The target is a secreted protein, or possibly one domain of it, and the binder is a 118-residue nanobody (VHH).

Target sequence: MKMRAIAGFAMIGLWGAIASAQAQDKVVQPQQTFSFMPNAYGCLSKDKFDSADQHAQAGEQQKMQEFFTGFQCIPAPEGAHFRVVQVVGHDVEFVNAANSDTQGLWTADRFIKQ

Starting nanobody: QWQLVESGGGLVQAGGSLRLSCTASGFTISDYAVGWYRQTAGNEREWVAFIFKPGMIFYADSVKGRFTISRDNAKNTVYLQMNSLKPEDTAVYYCAARNDDDEKSRHWGQGTPVTVSS

Structure prediction before any mutation:
């Protein structure tokens, strides 16, 4: 179980309204403002994020770290506010909340504090 | 020829300020993510600050509130304004630029030394 925050309570059907109002009821939406979960990171492109995250989830910490030392990814700050630009599957493009730009960095929906 | 050149380092007393410059030639710096790193003897480089087109800015916790990164596109330059300097900020400071559209686009400068005396 590597570096992954628990994705929250995932429920299907009958219990969603009662037990999982927090996780199952919210899908990351374009223009949503948010803060990051701890240990989040963002990368310069979706492809670079996907590659880094594949290594992170496989526990290949040294290979994952190469994306940071290679300046393809950076740690995401906690406590700041960001805005979702677009969502592609589980990948999320984001910018600073006050920024009107439409091109940002890429992260995963699991890193977004609901 | 694509180059990054750091400048502005030097000797300064604790509590003082310096402004580092990272000037690009041969490419347009606003098309690149730019980061500042620093290195002390016997240690690995430490990330300090980051600016990305379109103006996303991040700081390491150790410098937040004291350092400010900025970009002047007309001068093709990224700055690091360093205020309230401490002896532990003593290092060689490097800038780096990377554009994810070109895998050969990673550039490092030669470094500029900063010494903060007490």

The site combines a hydrophobic patch (target L44, F71, I74, F82 and L105) with polar neighbours such as K48, N96 and Q103. The starting nanobody meets it mainly through CDR2 and CDR3. Numbering runs sequentially along each chain and follows no antibody scheme. All structures here are predicted, and every outcome is computed from them rather than measured. Each candidate is built on, and compared with, the best design so far, called the working design.

## Candidate 1: F50M

Binder F50, in CDR2, rests against target L44, F71 and I74. Following F50M, the target is predicted to be bound about as well as by the working design. Methionine keeps those contacts and reaches target L105, while binder W47 meets target I74. An aromatic ring seems unnecessary here. The working design stays unchanged.

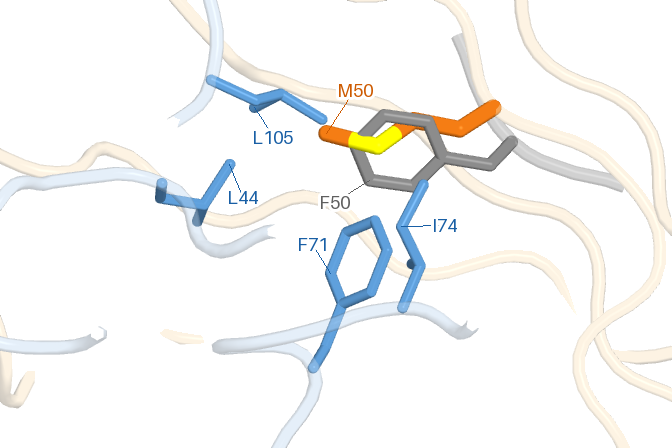
F50M, with the old side chain in gray, the new one in orange, and target L44, F71, I74 and L105 in blue. In every panel, a dashed line is a polar contact in that particular model; the text goes by what most predictions agree on, which may be fewer bonds.

## Candidate 2: G35R

Binder G35, in CDR1, only grazes target F71. The model estimates that G35R leaves binding essentially unchanged. Arginine lies against F71 and the pose shifts, adding CDR2 hydrogen bonds to target N96, N99 and Q103. Binder Y37 loses target F71 and binder R98 loses target L44, so gains and losses may cancel. G35 stays.

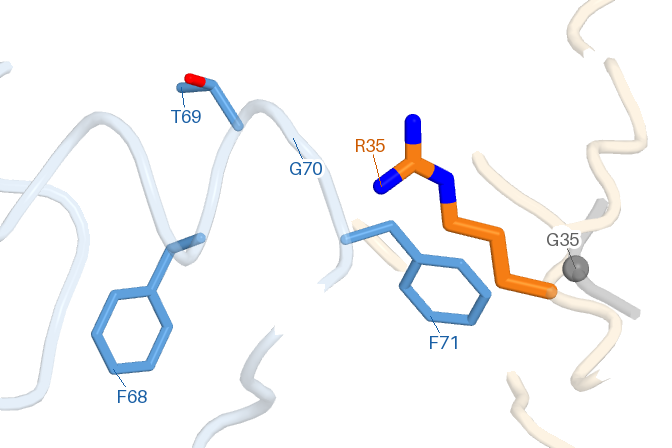
G35R beside target F68, T69, G70 and F71.

## Candidate 3: F50Y

F50Y adds a hydroxyl to the binder ring that contacts target L44, F71 and I74. Set against the working design, its predicted binding is about equivalent. Tyrosine keeps the same partners. Elsewhere, a backbone hydrogen bond to target N96 appears and a hydrogen bond to target S45 disappears. The position seems to accept several large, mostly nonpolar side chains. The substitution is not kept.

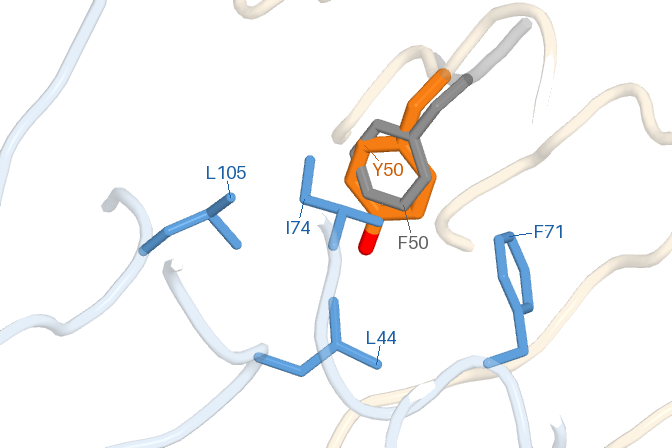
F50Y among target L44, F71, I74 and L105.

## Candidate 4: V34P

Binder V34, in CDR1, has only marginal contact with target F71. Following V34P, binding is expected to be weaker, and the nanobody cannot be placed reliably on the target. Proline removes a backbone hydrogen-bond donor and may distort the strand supporting nearby interface residues. V34 stays.

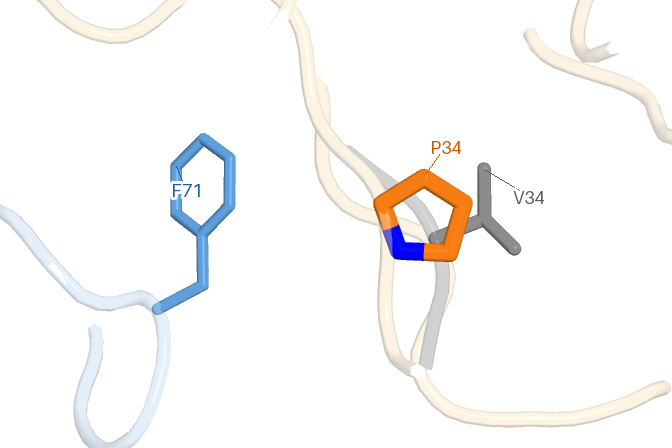
V34P near target F71.

## Candidate 5: F52T, P54L, A97K

In binder CDR2, F52 contacts target L44 and L105, while P54 touches target D101 and makes a backbone hydrogen bond to N99. Binder A97, in CDR3, brushes target F71. The model estimates that the three substitutions diminish binding. No dependable pose emerges. Lost hydrophobic bulk, a looser turn or the added charge could each contribute, and the set is dropped.

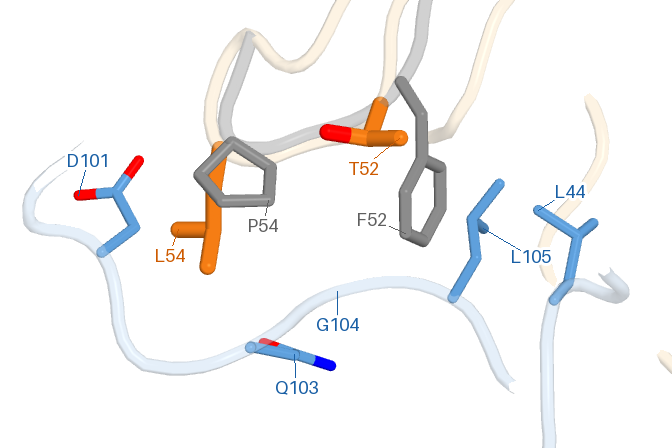
P54L and F52T with target L44, D101, Q103, G104 and L105.

## Candidate 6: F50P, D100E, R106Y

Binder F50 sits on target L44, F71 and I74. In CDR3, D100 contacts target L44 and K48 and hydrogen-bonds to S45, while binder R106 skims target G70. Compared with the working design, this variant has poorer predicted binding. Its placement is uncertain. Proline in a strand is a plausible cause, but its effect is not isolated. None is kept.

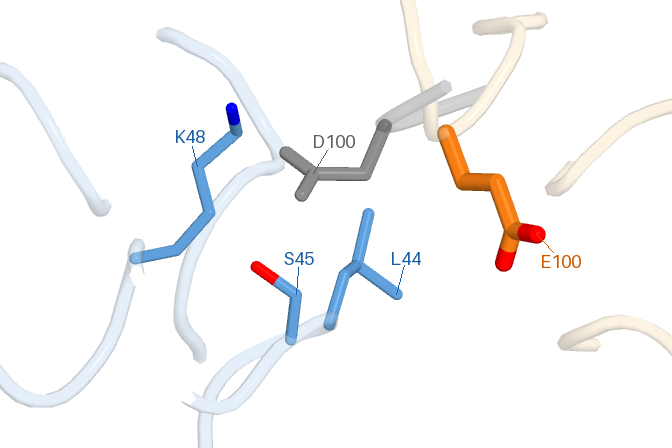
D100E beside target L44, S45 and K48.

## Candidate 7: V34I, K53Y, R98F

Binder V34 and K53 (CDR2) lightly touch target F71 and Q103, respectively. Binder R98, in CDR3, lies along target L44, F71 and Q72, near the like charge of K48. With these substitutions, the target is predicted to be bound less well. There is no trustworthy pose to show which change matters, and all three are discarded.

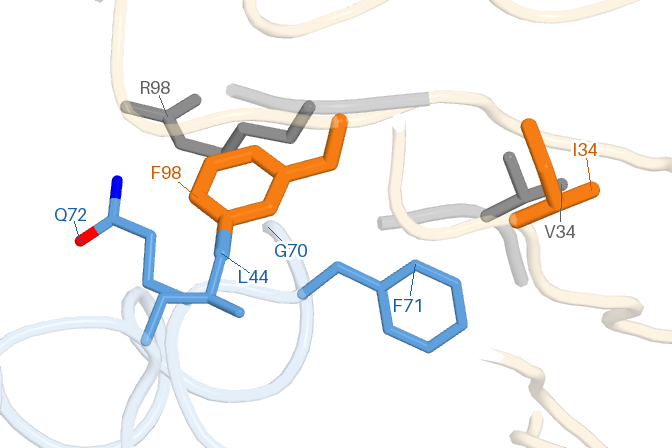
R98F and V34I with target L44, G70, F71 and Q72.

## Candidate 8: E103I

Binder E103, in CDR3, makes no persistent contact with the target. The model estimates that E103I weakens binding, and it settles on no clear pose. Contacts do not explain this, although an indirect effect on loop shape is possible. E103 stays.

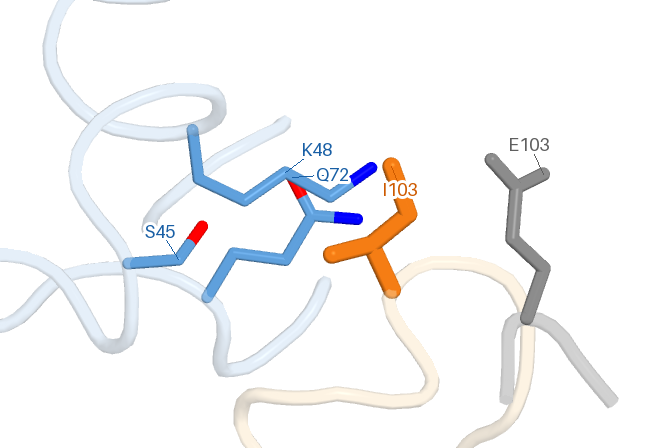
E103I laid onto the earlier design's pose, with target S45, K48 and Q72.

## Candidate 9: A33H, F50M, F52L

Binder A33 (CDR1), F50 and F52 all contact target L44. A33 also meets target F71, F50 meets target F71 and I74, and F52 meets target L105. Against the working design, predicted binding is far better, and this candidate takes its place.

Binder H33 touches target L44, M50 spans target L44, F71, I74 and L105, and L52 sits on target G104 and L105. Framework E44 and W47 gain target T69 and I74, respectively, and the binder I57 backbone hydrogen-bonds to target N96, though binder M56 and D100 lose some packing. Replacing two rigid rings may let the surfaces fit more closely. F50M alone makes little difference, so the gain presumably needs one or both of the other substitutions.

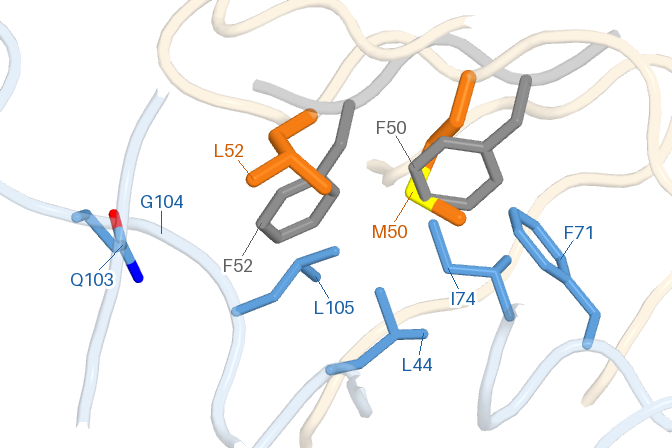
F50M and F52L against target L44, F71, I74, Q103, G104 and L105.

## Candidate 10: L52H

Binder L52 now rests on target G104 and L105. Following L52H, the target is expected to be bound about equally well. Histidine retains L105 and hydrogen-bonds to the target Q103 backbone, and further hydrogen bonds form elsewhere. The cost of removing water from polar groups may offset them. L52 stays.

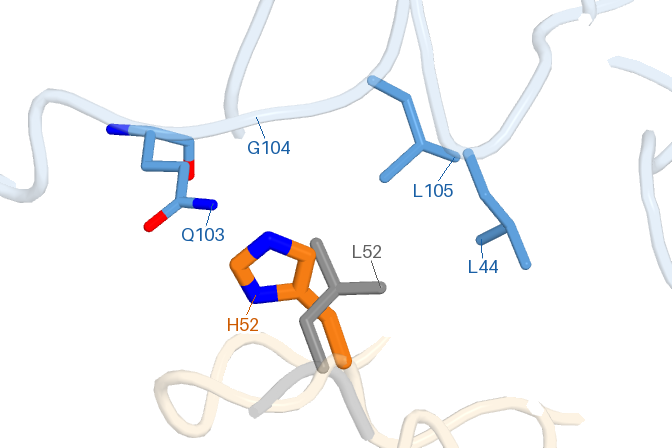
L52H with target L44, Q103, G104 and L105.

## Candidate 11: F58Y, R98S, E103R

Binder F58, in CDR2, contacts target I74, F82, F94 and L105. Binder R98 lies along target L44, F71 and Q72, and binder E103 just reaches Q72. The model estimates that the combination reduces binding. Y58 trades target I74 and F94 for N96, S98 keeps only target F71, and R103 has no stable partner. The lost packing may outweigh gains such as a salt bridge from binder D102 to target K48. The set is dropped.

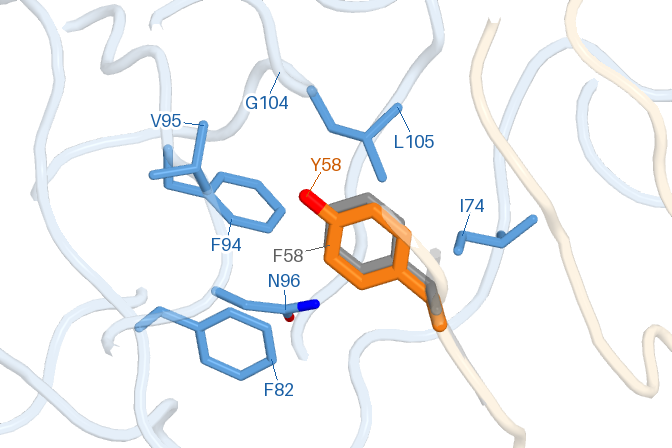
F58Y among target I74, F82, F94, N96 and L105.

## Candidate 12: A96W

Binder A96, at the base of CDR3, sits against target F71. Compared with the working design, A96W is far worse in predicted binding. Tryptophan still touches F71, but binder M50 loses target L44 and F71, and binder E44 loses target T69. The large ring probably props the surfaces apart. A96 stays.

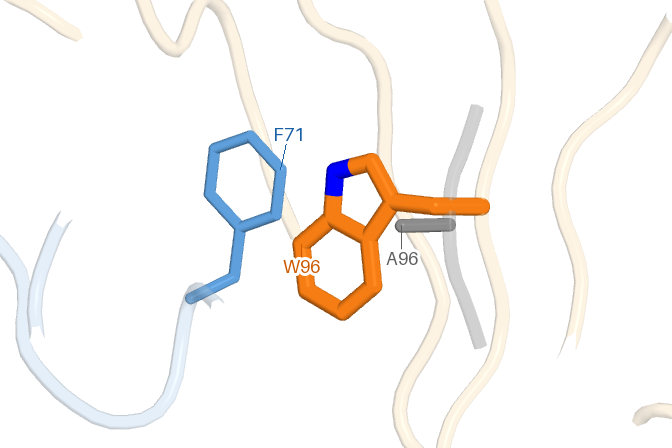
A96W next to target F71.

## Candidate 13: I57T

Binder I57, in CDR2, hydrogen-bonds through its backbone to target N96. Following I57T, predicted binding is about the same. The bond persists, and binder Y37 gains one to the target F68 backbone. A main-chain contact plausibly tolerates either branched side chain. I57 stays.

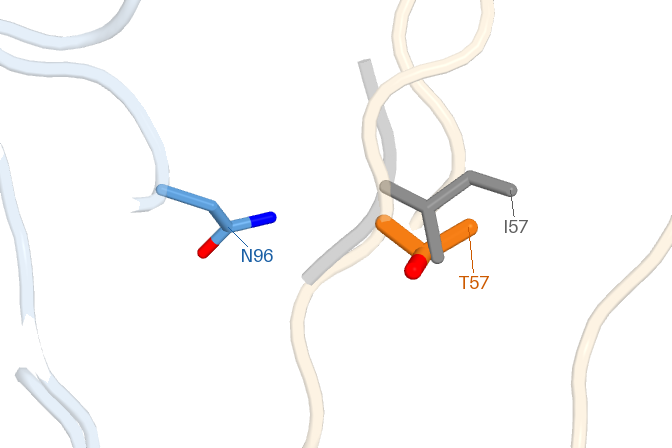
I57T beside target N96.

## Candidate 14: R98M

Binder R98 contacts target L44, F71 and Q72, with its positive charge near target K48. The model estimates that R98M diminishes binding. Methionine keeps the same packing partners and removes the apparent repulsion, so these contacts do not explain the loss. Arginine's polar tip may supply something a nonpolar chain cannot. R98 stays.

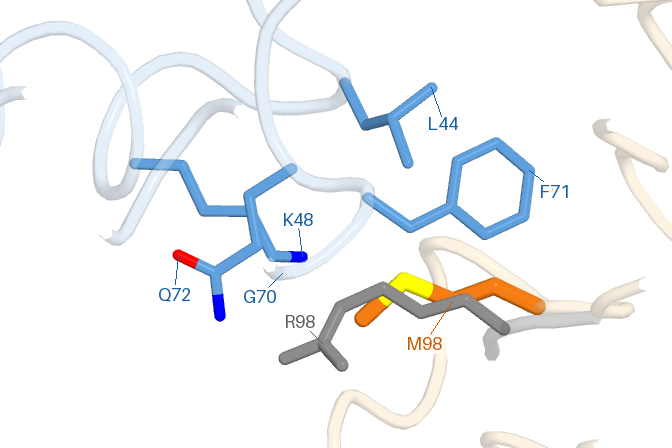
R98M with target L44, K48, G70, F71 and Q72.

## Candidate 15: R106A

Binder R106, late in CDR3, leans on target G70. The R106A variant is judged far better in computed binding and becomes the working design. Alanine contacts target F71, as binder H33 now does. Binder Y37 hydrogen-bonds to the target F68 backbone, and binder R98 meets target K48. Removing a long, charged side chain likely lets the nanobody close around F71.

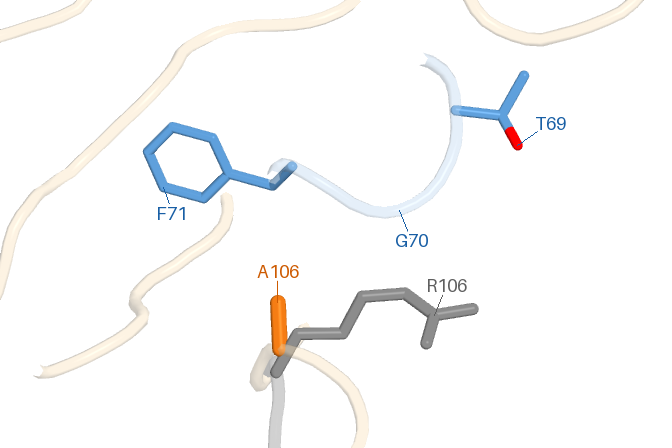
R106A near target T69, G70 and F71.

## Candidate 16: P54H, M56Y, A106M

Binder P54 touches target Q103, its CDR2 neighbour M56 contacts target V95, N96, N99 and D101, and binder A106 meets target F71. Following these substitutions, binding is predicted to be far weaker. H54 hydrogen-bonds to target Q103, Y56 bonds to the target backbone at D101 and T102, and M106 touches target G70 and F71. However, binder H33, E44 and R98 lose target F71, T69 and K48, respectively. Renewed bulk at binder position 106 could be responsible, but so could the CDR2 changes. None is kept.

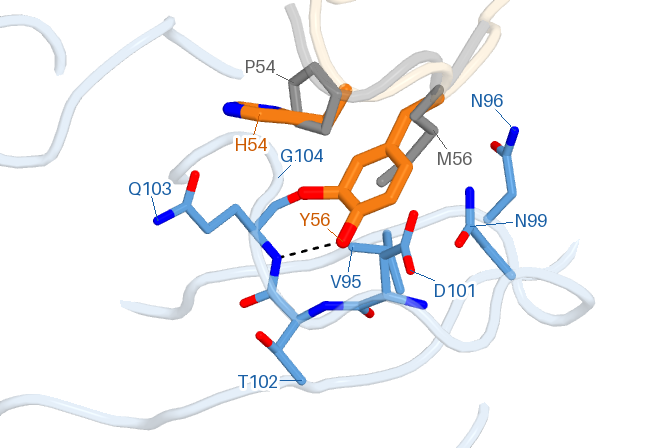
M56Y and P54H with target V95, N96, N99, D101, T102 and Q103.

## Candidate 17: R98V

Binder R98 now contacts target L44, K48, F71 and Q72 and hydrogen-bonds to the target backbone at G70 and F71. The model estimates that R98V lowers binding. Valine reaches only F71, which binder H33 no longer touches. Together with R98M, this suggests that the position benefits from both length and hydrogen-bond donors. R98 stays.

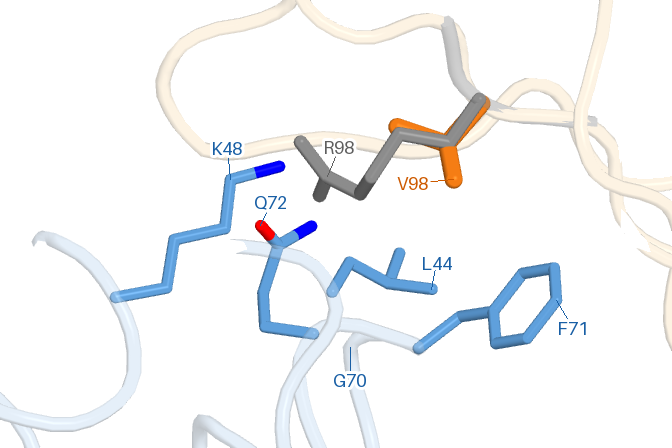
R98V with target L44, K48, G70, F71 and Q72.

## Candidate 18: F58I

Binder F58 currently lies against target F82, F94 and L105. Compared with the working design, F58I has better predicted binding and is carried forward. Isoleucine contacts target I74, P77 and F82. In the framework, W47 gains target P77, while R45 and D61 hydrogen-bond to the target backbone at T69 and G79, respectively. The smaller, branched side chain may let the framework approach more closely.

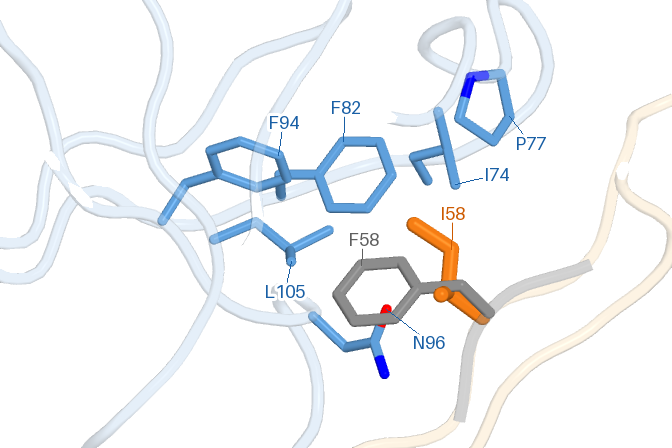
F58I among target I74, P77, F82, F94 and L105.

## The resulting design

Candidate 18 is the best overall. It carries A33H, F50M, F52L, F58I and R106A, has a confidently modelled interface, and is predicted to bind far better than the start.

Final sequence: QWQLVESGGGLVQAGGSLRLSCTASGFTISDYHVGWYRQTAGNEREWVAMILKPGMIIYADSVKGRFTISRDNAKNTVYLQMNSLKPEDTAVYYCAARNDDDEKSAHWGQGTPVTVSS

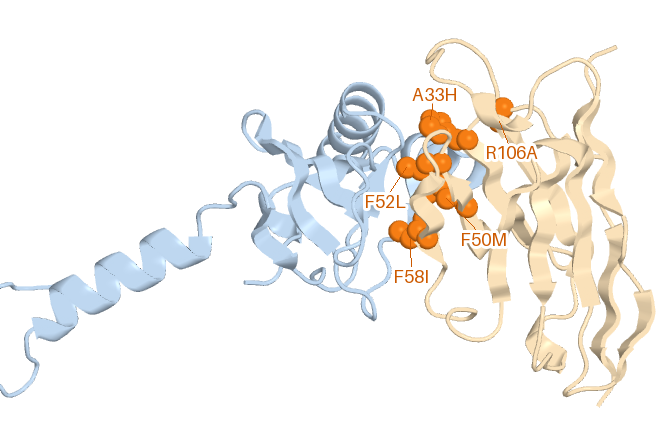
The whole final complex, with the target in pale blue, the binder in pale orange, and side chains that differ from the start as orange spheres.

## What this target wants from a binder

The predictions favor a close fit around target F71, formed by binder H33, Y37, M50, A96, R98 and A106. Alanine is preferred at binder positions 96 and 106. Arginine is preferred at 98, where it can both pack and hydrogen-bond to the target backbone despite nearby target K48.

Across target I74, P77, F82 and L105, the favored binder surface combines W47 with medium-sized hydrophobic side chains: M50, L52 and I58. The gain from H33, M50 and L52 is established only for the group. Binder position 50 also accepts aromatic rings in the starting design, and position 52 tolerates histidine. At the rim, the binder I57 backbone and framework Y37, R45, D61 and K64 supply hydrogen bonds, mostly to the target backbone.

The predictions disfavor a bulky ring at binder position 96, arginine at 106, nonpolar replacements for R98, proline at 34 and isoleucine at 103. Extra hydrogen bonds do not reliably improve predicted binding, so the favored approach is to preserve the packing around target F71 first.